The target was large ribosomal subunit protein uL18 from Thermus thermophilus.

Target sequence: ARLTAYERRKFRVRNRIKRTGRLRLSVFRSLKHIYAQIIDDEKGVTLVSASSLALKLKGNKTEVARQVGRALAEKALALGIKQVAFDRGPYKYHGRVKALAEGAREGGLEF

Starting binder sequence: SEEEKFKEIKSILKETVEDIKDFQEVIEKALKGEFENEYFAKDILRIYVNAIIENLEKIKKILQ

Backbone model:
Amino acid sequence: ARLTAYERRKFRVRNRIKRTGRLRLSVFRSLKHIYAQIIDDEKGVTLVSASSLALKLKGNKTEVARQVGRALAEKALALGIKQVAFDRGPYKYHGRVKALAEGAREGGLEF
Amino acid sequence: SEEEKFKEIKSILKETVEDIKDFQEVIEKALKGEFENEYFAKDILRIYVNAIIENLEKIKKILQ
């Protein structure tokens, strides 16, 4: 079946990131929670993750997303991971996704 | 006190029910193909399972 334009853009961005060999910071959000992972696509594993659900964060969703980003960065730096490629996936870069990225940068991740 | 224990159980249960409902929505998104990365999706689902189990363990400890 033919992919939609949306799916083609999504796959093109992710395939380009995978070709660089950089670790990939990937974001997912539900209505209630936000999740972030740093993925090593060559090994096919998640190296670190953080989420509002696992951290039991409550309150303003944008502030929660920022805290998730900071927590991810702390875990990443503890493992010596500093440089990543940010993969927004199908989401626009604003709101909770932007706040998570800002929190990750505040916590010391470079992208 | 016994009353405080039951209030705590009620709160944990309410949180657990909300997490289960959110988990159901995430599963529906997965069925619609909104997860393009299998290991990313599996990790998210495991986080939900672990969070629910953890809350049930808290209730179990309160009840001893």

All structures and binding outcomes here are predictions, with no experimental measurements behind them.

## Mutant 1

Binder Glu36, a loop residue that grazed target Arg14, was changed to Lys. Tyr48 in helix 2, which hydrogen-bonded to target Ser30 and Tyr35 and lay against Tyr35 and Leu53, was changed to Ile. Predicted affinity was higher, and this became the parent sequence. Lys36 formed a salt bridge with target Asp87, while Ile48 kept only the nonpolar contacts. The new charge pair may have helped, and the tyrosine's hydrogen bonds appeared dispensable.

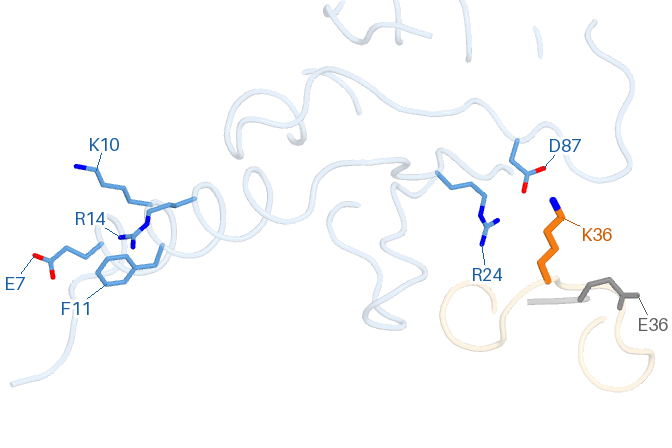
Glu36 to Lys near target Arg14, Arg24 and Asp87, with the old side chain gray, the new one orange and target residues blue. The close-ups each come from a single predicted structure, whose polar contacts are dashed; some don't hold up in repeat predictions, and the text doesn't count them.

## Mutant 2

The mutations were Glu18 to Gln, Asp22 to Ser and Phe40 to Val. Glu18 had paired with target Lys32, Asp22 had hydrogen-bonded to target Ser30, and Phe40 had covered target strand residues Ser26, Val27, Phe28, Gln37 and Ile39. This poorer predicted binder was discarded. Gln18 and Ser22 hardly reached their partners, and Val40 covered much less of the strands. Any of these losses could have contributed.

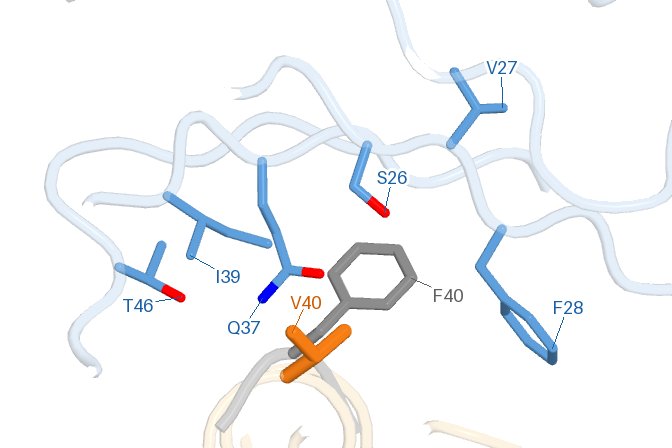
Phe40 to Val beside target Ser26, Phe28, Gln37 and Ile39.

## Mutant 3

In helix 2, Phe40 to Gln replaced the ring covering the target strands, and Asp43 to Asn altered a hydrogen-bond partner of target Gln37 and Ser49. The pair was predicted to be beneficial and was retained. Gln40 gained a hydrogen bond to target Ser26 while staying against Gln37 and Ile39; Asn43 rested on target Gln37 and Thr46. Neutral amides, which both donate and accept hydrogen bonds, plausibly suited this partly polar surface.

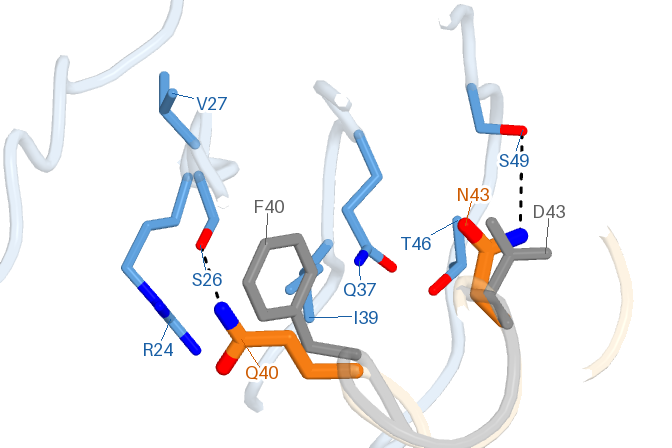
Phe40 to Gln and Asp43 to Asn with target Ser26, Gln37, Ile39, Thr46 and Ser49.

## Mutant 4

Asp19 to Leu, Lys36 to Tyr and Asn43 to Asp were combined. On the target, Asp19 had brushed His33 and Leu53, Lys36 had met Arg24 and Asp87, and Asn43 had touched Gln37 and Thr46. Predicted affinity was lower, so the parent sequence stood. Leu19 reached target Leu53, Tyr36 spread onto target Val13 and Ile17, and Asp43 made hydrogen bonds. Losing the salt bridge to target Asp87 and Gln40's backbone hydrogen bond to target Gln37 may have outweighed these gains.

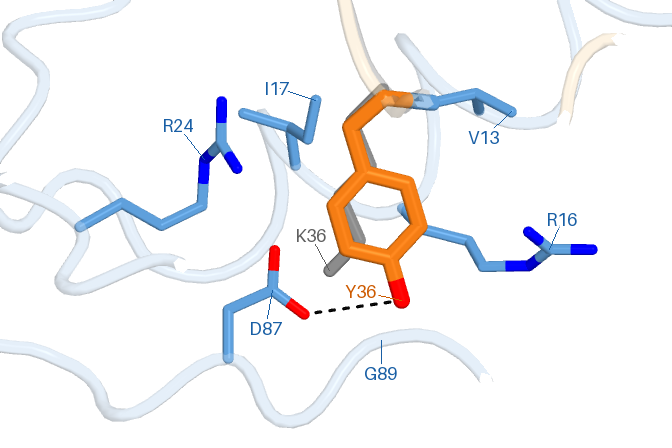
Lys36 to Tyr near target Val13, Ile17, Arg24 and Asp87, with the old binder superposed on the new pose.

## Mutant 5

Asn43 to His and Ile47 to Asp altered helix 2, where Asn43 met target Gln37 and Thr46, and Ile47 met target Tyr35 and Leu53. The mutations were predicted to be deleterious and were dropped. His43 kept the same partners, but Asp47 made only glancing contact. Placing a carboxylate at a hydrophobic patch was the likelier cause.

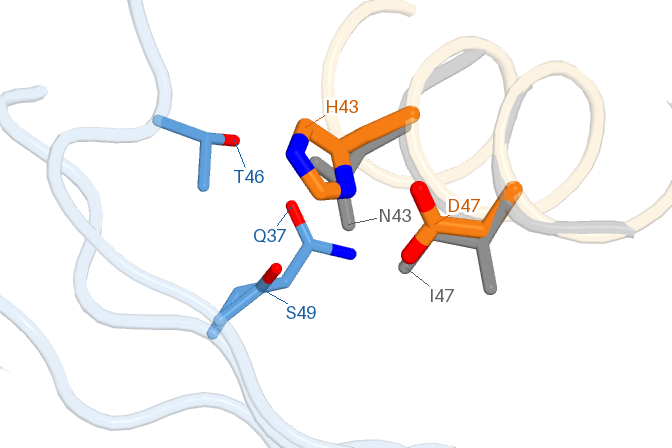
Asn43 to His and Ile47 to Asp near target Gln37, Thr46 and Ser49, with the old binder superposed.

## Mutant 6

This mutant carried Asp22 to Asn, Phe35 to Leu and Asn37 to Val. Asp22 had hydrogen-bonded to target Ser30 and Tyr35, Phe35 had leaned on target Phe28, and Asn37 had hydrogen-bonded to target Asp41. The set was predicted to be neutral and was not adopted. Asn22 and Leu35 preserved their contacts, whereas Val37 had none. Binder Lys36 switched its salt bridge from target Asp87 to Asp41, perhaps an even exchange.

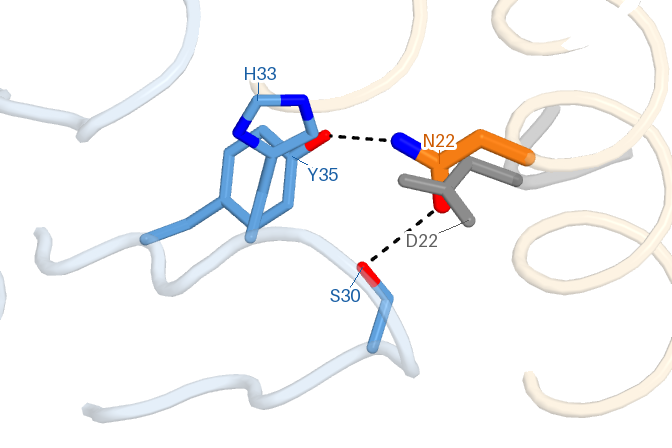
Asp22 to Asn beside target Ser30, His33 and Tyr35.

## Mutant 7

The binder loop received Phe35 to Tyr, at a contact with target Phe28, and Lys36 to His, at the salt bridge to target Asp87. The result was probably a poorer predicted binder and was set aside. Tyr35 only skimmed target Phe28, and His36 hydrogen-bonded to target Arg24. A mostly uncharged histidine would be expected to replace lysine poorly in a charge pair.

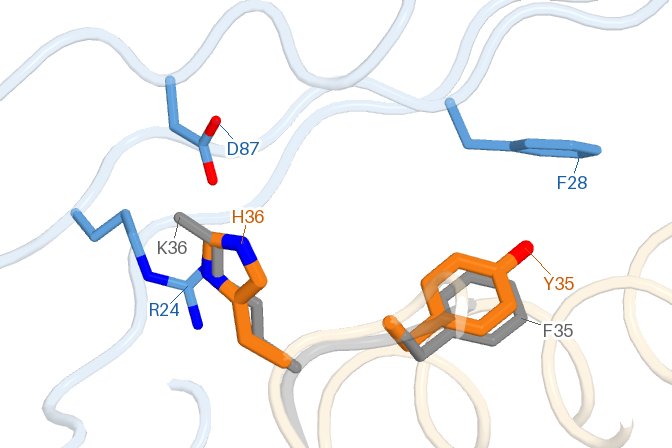
Lys36 to His and Phe35 to Tyr with target Arg24, Phe28 and Asp87.

## Mutant 8

The mutations were Asp19 to Asn, Glu25 to Asp and Tyr39 to Ala. Asp19 had grazed target His33 and Leu53, Glu25 had rested on target Phe28, and Tyr39 on target Gly44. This was a better predicted binder and became the parent sequence. Asn19 remained peripheral, Asp25 had no stable contact, and Ala39 settled against target Val45. A small side chain may have fitted better there, but the contacts offered no clear explanation.

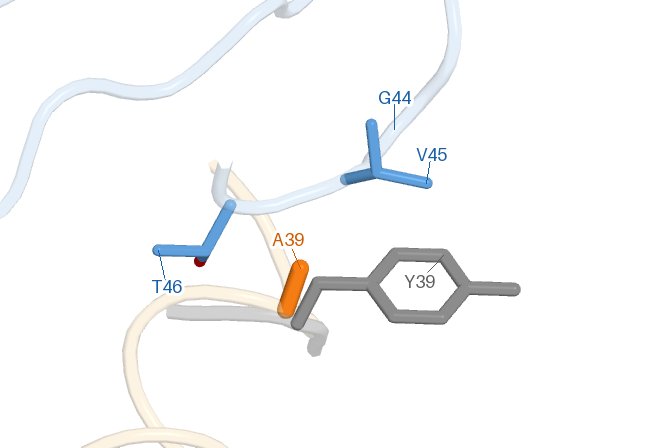
Tyr39 to Ala beside target Gly44, Val45 and Thr46.

## Mutant 9

Phe6 to Leu and Ile12 to Leu changed helix 1 outside the interface, while Asn37 to Ser replaced a loop residue that touched target Ile39 and hydrogen-bonded to Asp41. Predicted affinity was higher, and all three were carried forward. Neither leucine contacted the target, and Ser37 scarcely did. Binder Lys36 now lay against target Asp87, its charge no longer close to that of target Arg24, suggesting an indirect benefit.

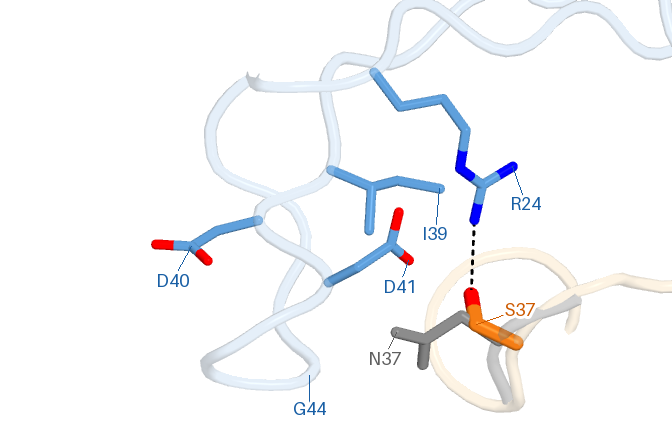
Asn37 to Ser near target Arg24, Ile39 and Asp41.

## Mutant 10

Ile20 to Phe, Ile52 to Ser and Leu56 to Pro affected helical residues without lasting target contacts. Predicted affinity was far lower, and the mutant was rejected. It could not be placed reliably on the target. Damage to the fold seemed likely, since proline disrupts helices and the other mutations could disturb hydrophobic packing between them.

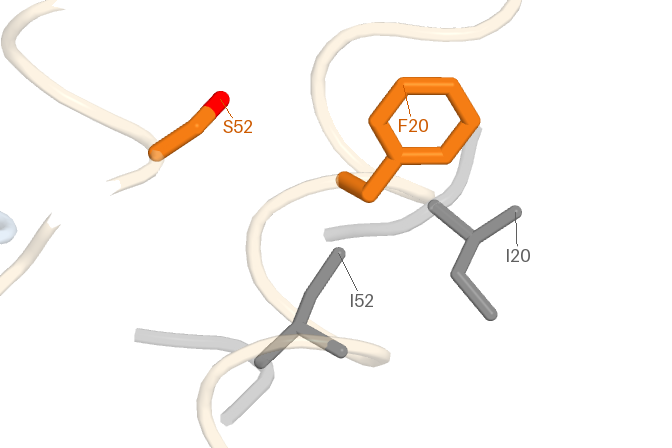
Ile20 to Phe and Ile52 to Ser, with no target residue near enough to draw.

## Mutant 11

Asp25, marginally in contact with target Phe28, was changed to Phe, alongside Lys32 to Glu and Lys61 to Glu at noncontacting binder positions. Predicted affinity was essentially unchanged, and the parent sequence was kept. Phe25 lay across target Phe28, Ser30 and Leu31, while neither glutamate engaged the target. The added contact apparently brought no net benefit in this combination.

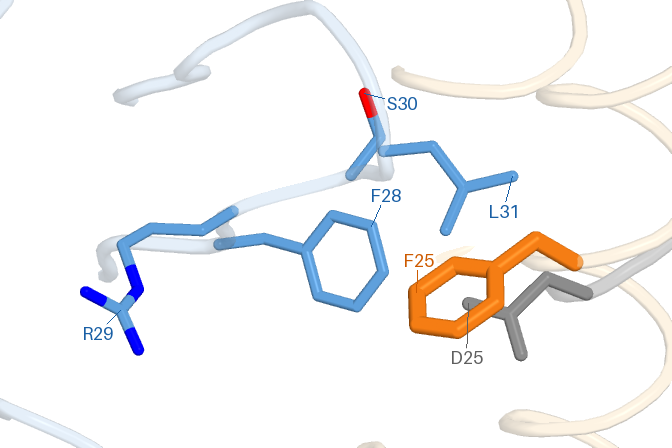
Asp25 to Phe with target Phe28, Arg29, Ser30 and Leu31.

## Mutant 12

Binder Lys58 to Glu and Lys61 to Glu reversed charges in helix 2. Lys58 had sat near the like charge of target Lys56; Lys61 had no partner. The pair was predicted to be deleterious and was discarded. Neither glutamate made a stable contact. Removing a repulsion would be expected to help, so the local contacts did not explain the result.

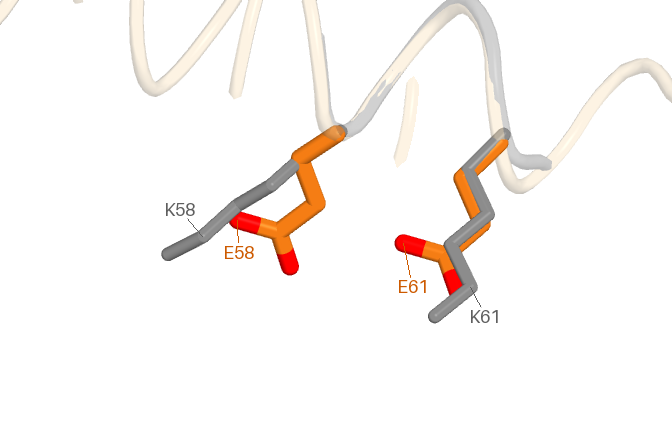
Lys58 to Glu and Lys61 to Glu, with the old binder superposed and no target residue near enough to draw.

## Mutant 13

Lys21 to Glu and Lys42 to Arg altered a noncontacting residue in each binder helix. The predicted effect was neutral, and neither was retained. Both new side chains also stayed clear of the target, which probably accounted for the tolerance.

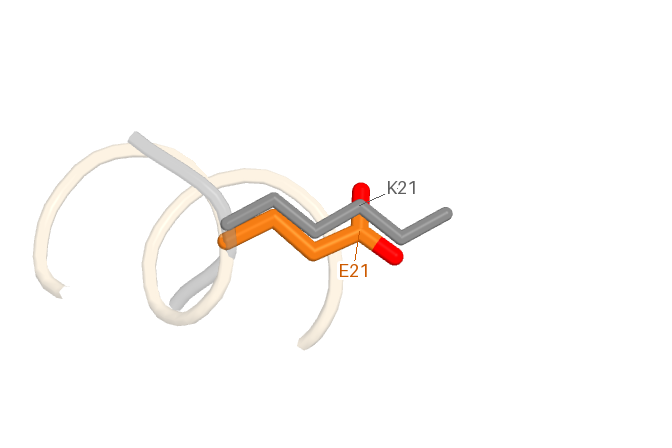
Lys21 to Glu, with no target residue near enough to draw.

## Mutant 14

Asp22 to Leu, Gln40 to Leu and Ile47 to Val were combined. Asp22 and Gln40 had hydrogen-bonded to target Ser30 and Ser26, respectively, and Ile47 had contacted target Tyr35 and Leu53. A much poorer predicted binder resulted and was dropped. Val47 kept its partners, but the leucine side chains could not hydrogen-bond to the serines. Those losses were a plausible cause, although their separate effects were unresolved.

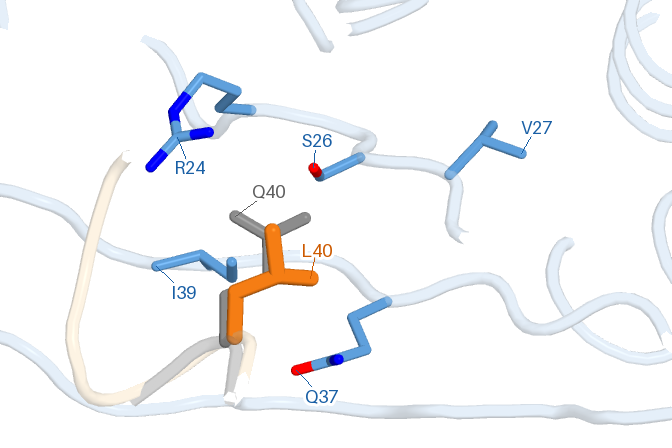
Gln40 to Leu beside target Ser26, Gln37 and Ile39.

## Mutant 15

Asn19 to Leu changed a residue at the edge of target His33 and Leu53, and Ile48 to Tyr changed one resting on target Tyr35. The pair was predicted to be strongly deleterious and was rejected. Leu19 reached target Leu53, and Tyr48 regained hydrogen bonds to target Ser30 and Tyr35, but binder Glu18 and Lys36 lost packing contacts. The new side chains may have shifted the binder unfavorably; each had also appeared on the poorer side of an earlier comparison.

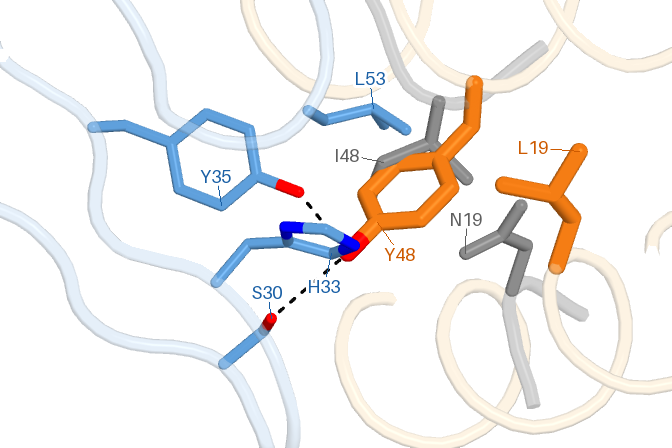
Ile48 to Tyr and Asn19 to Leu with target Ser30, His33, Tyr35 and Leu53.

## Mutant 16

The mutations were Ser37 to Tyr, Ala39 to Leu and Ile44 to Met. On the target, Ser37 had brushed Arg24, Ile39 and Asp41, Ala39 had met Val45, and Ile44 had met Phe28 and Tyr35. Predicted affinity was much lower, leaving the parent sequence in place. Leu39 and Met44 kept their partners, and Tyr37 made extensive contacts around target Asp41. Binder Lys36 lost its salt bridge to target Asp87, possibly displaced by the neighboring ring.

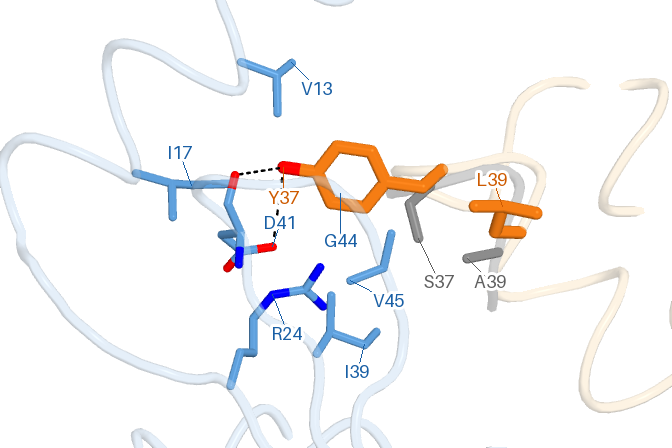
Ser37 to Tyr and Ala39 to Leu near target Val13, Ile39, Asp41 and Val45, with the old binder superposed.

## Mutant 17

Ile44 to Leu altered the contact with target Phe28 and Tyr35, and Glu54 to Gln altered the salt-bridge partner of target Lys56. Predicted affinity stayed about the same, and neither mutation was adopted. Leu44 still met both rings, while Gln54 barely reached the lysine, suggesting that this salt bridge contributed little.

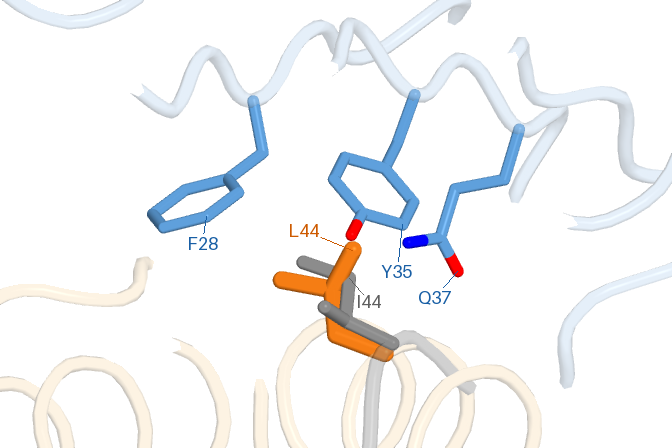
Ile44 to Leu beside target Phe28, Tyr35 and Gln37.

## Final design and target preferences

Mutant 9, which included the mutations of mutants 1, 3 and 8, was the best design and a far better predicted binder than the starting sequence. Its interface was modelled with confidence.

Final binder sequence: SEEEKLKEIKSLLKETVENIKDFQDVIEKALKGEFKSEAQAKNILRIIVNAIIENLEKIKKILQ

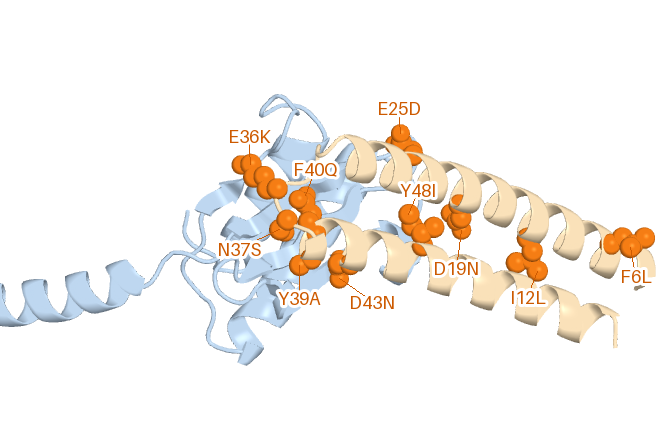
The final complex, with the target pale blue, the binder pale orange and side chains differing from the start as orange spheres.

Because mutations were always combined, preferences at single positions remained inferences. The predictions favored hydrophobic binder residues over target Phe28, Tyr35 and Leu53, supplied by Val26, Phe35, Ile44, Ile47, Ile48 and Ala51, with Leu apparently tolerated at 35 and 44. Around these, they favored polar partners: Asp or Asn at 22 for target Ser30, Gln40 for target Ser26, and Asn43 for target Gln37 and Ser49. They also favored Lys36 opposite target Asp87, Glu18 opposite target Lys32, and small residues at binder positions 37 and 39.

The predictions argued against a charge at binder position 47, aliphatic residues at 22 or 40, aromatic rings at 36 or 37, Leu19 together with Tyr48, and mutations likely to disrupt the helices. Added contact from larger side chains was not favored when it cost existing polar pairings.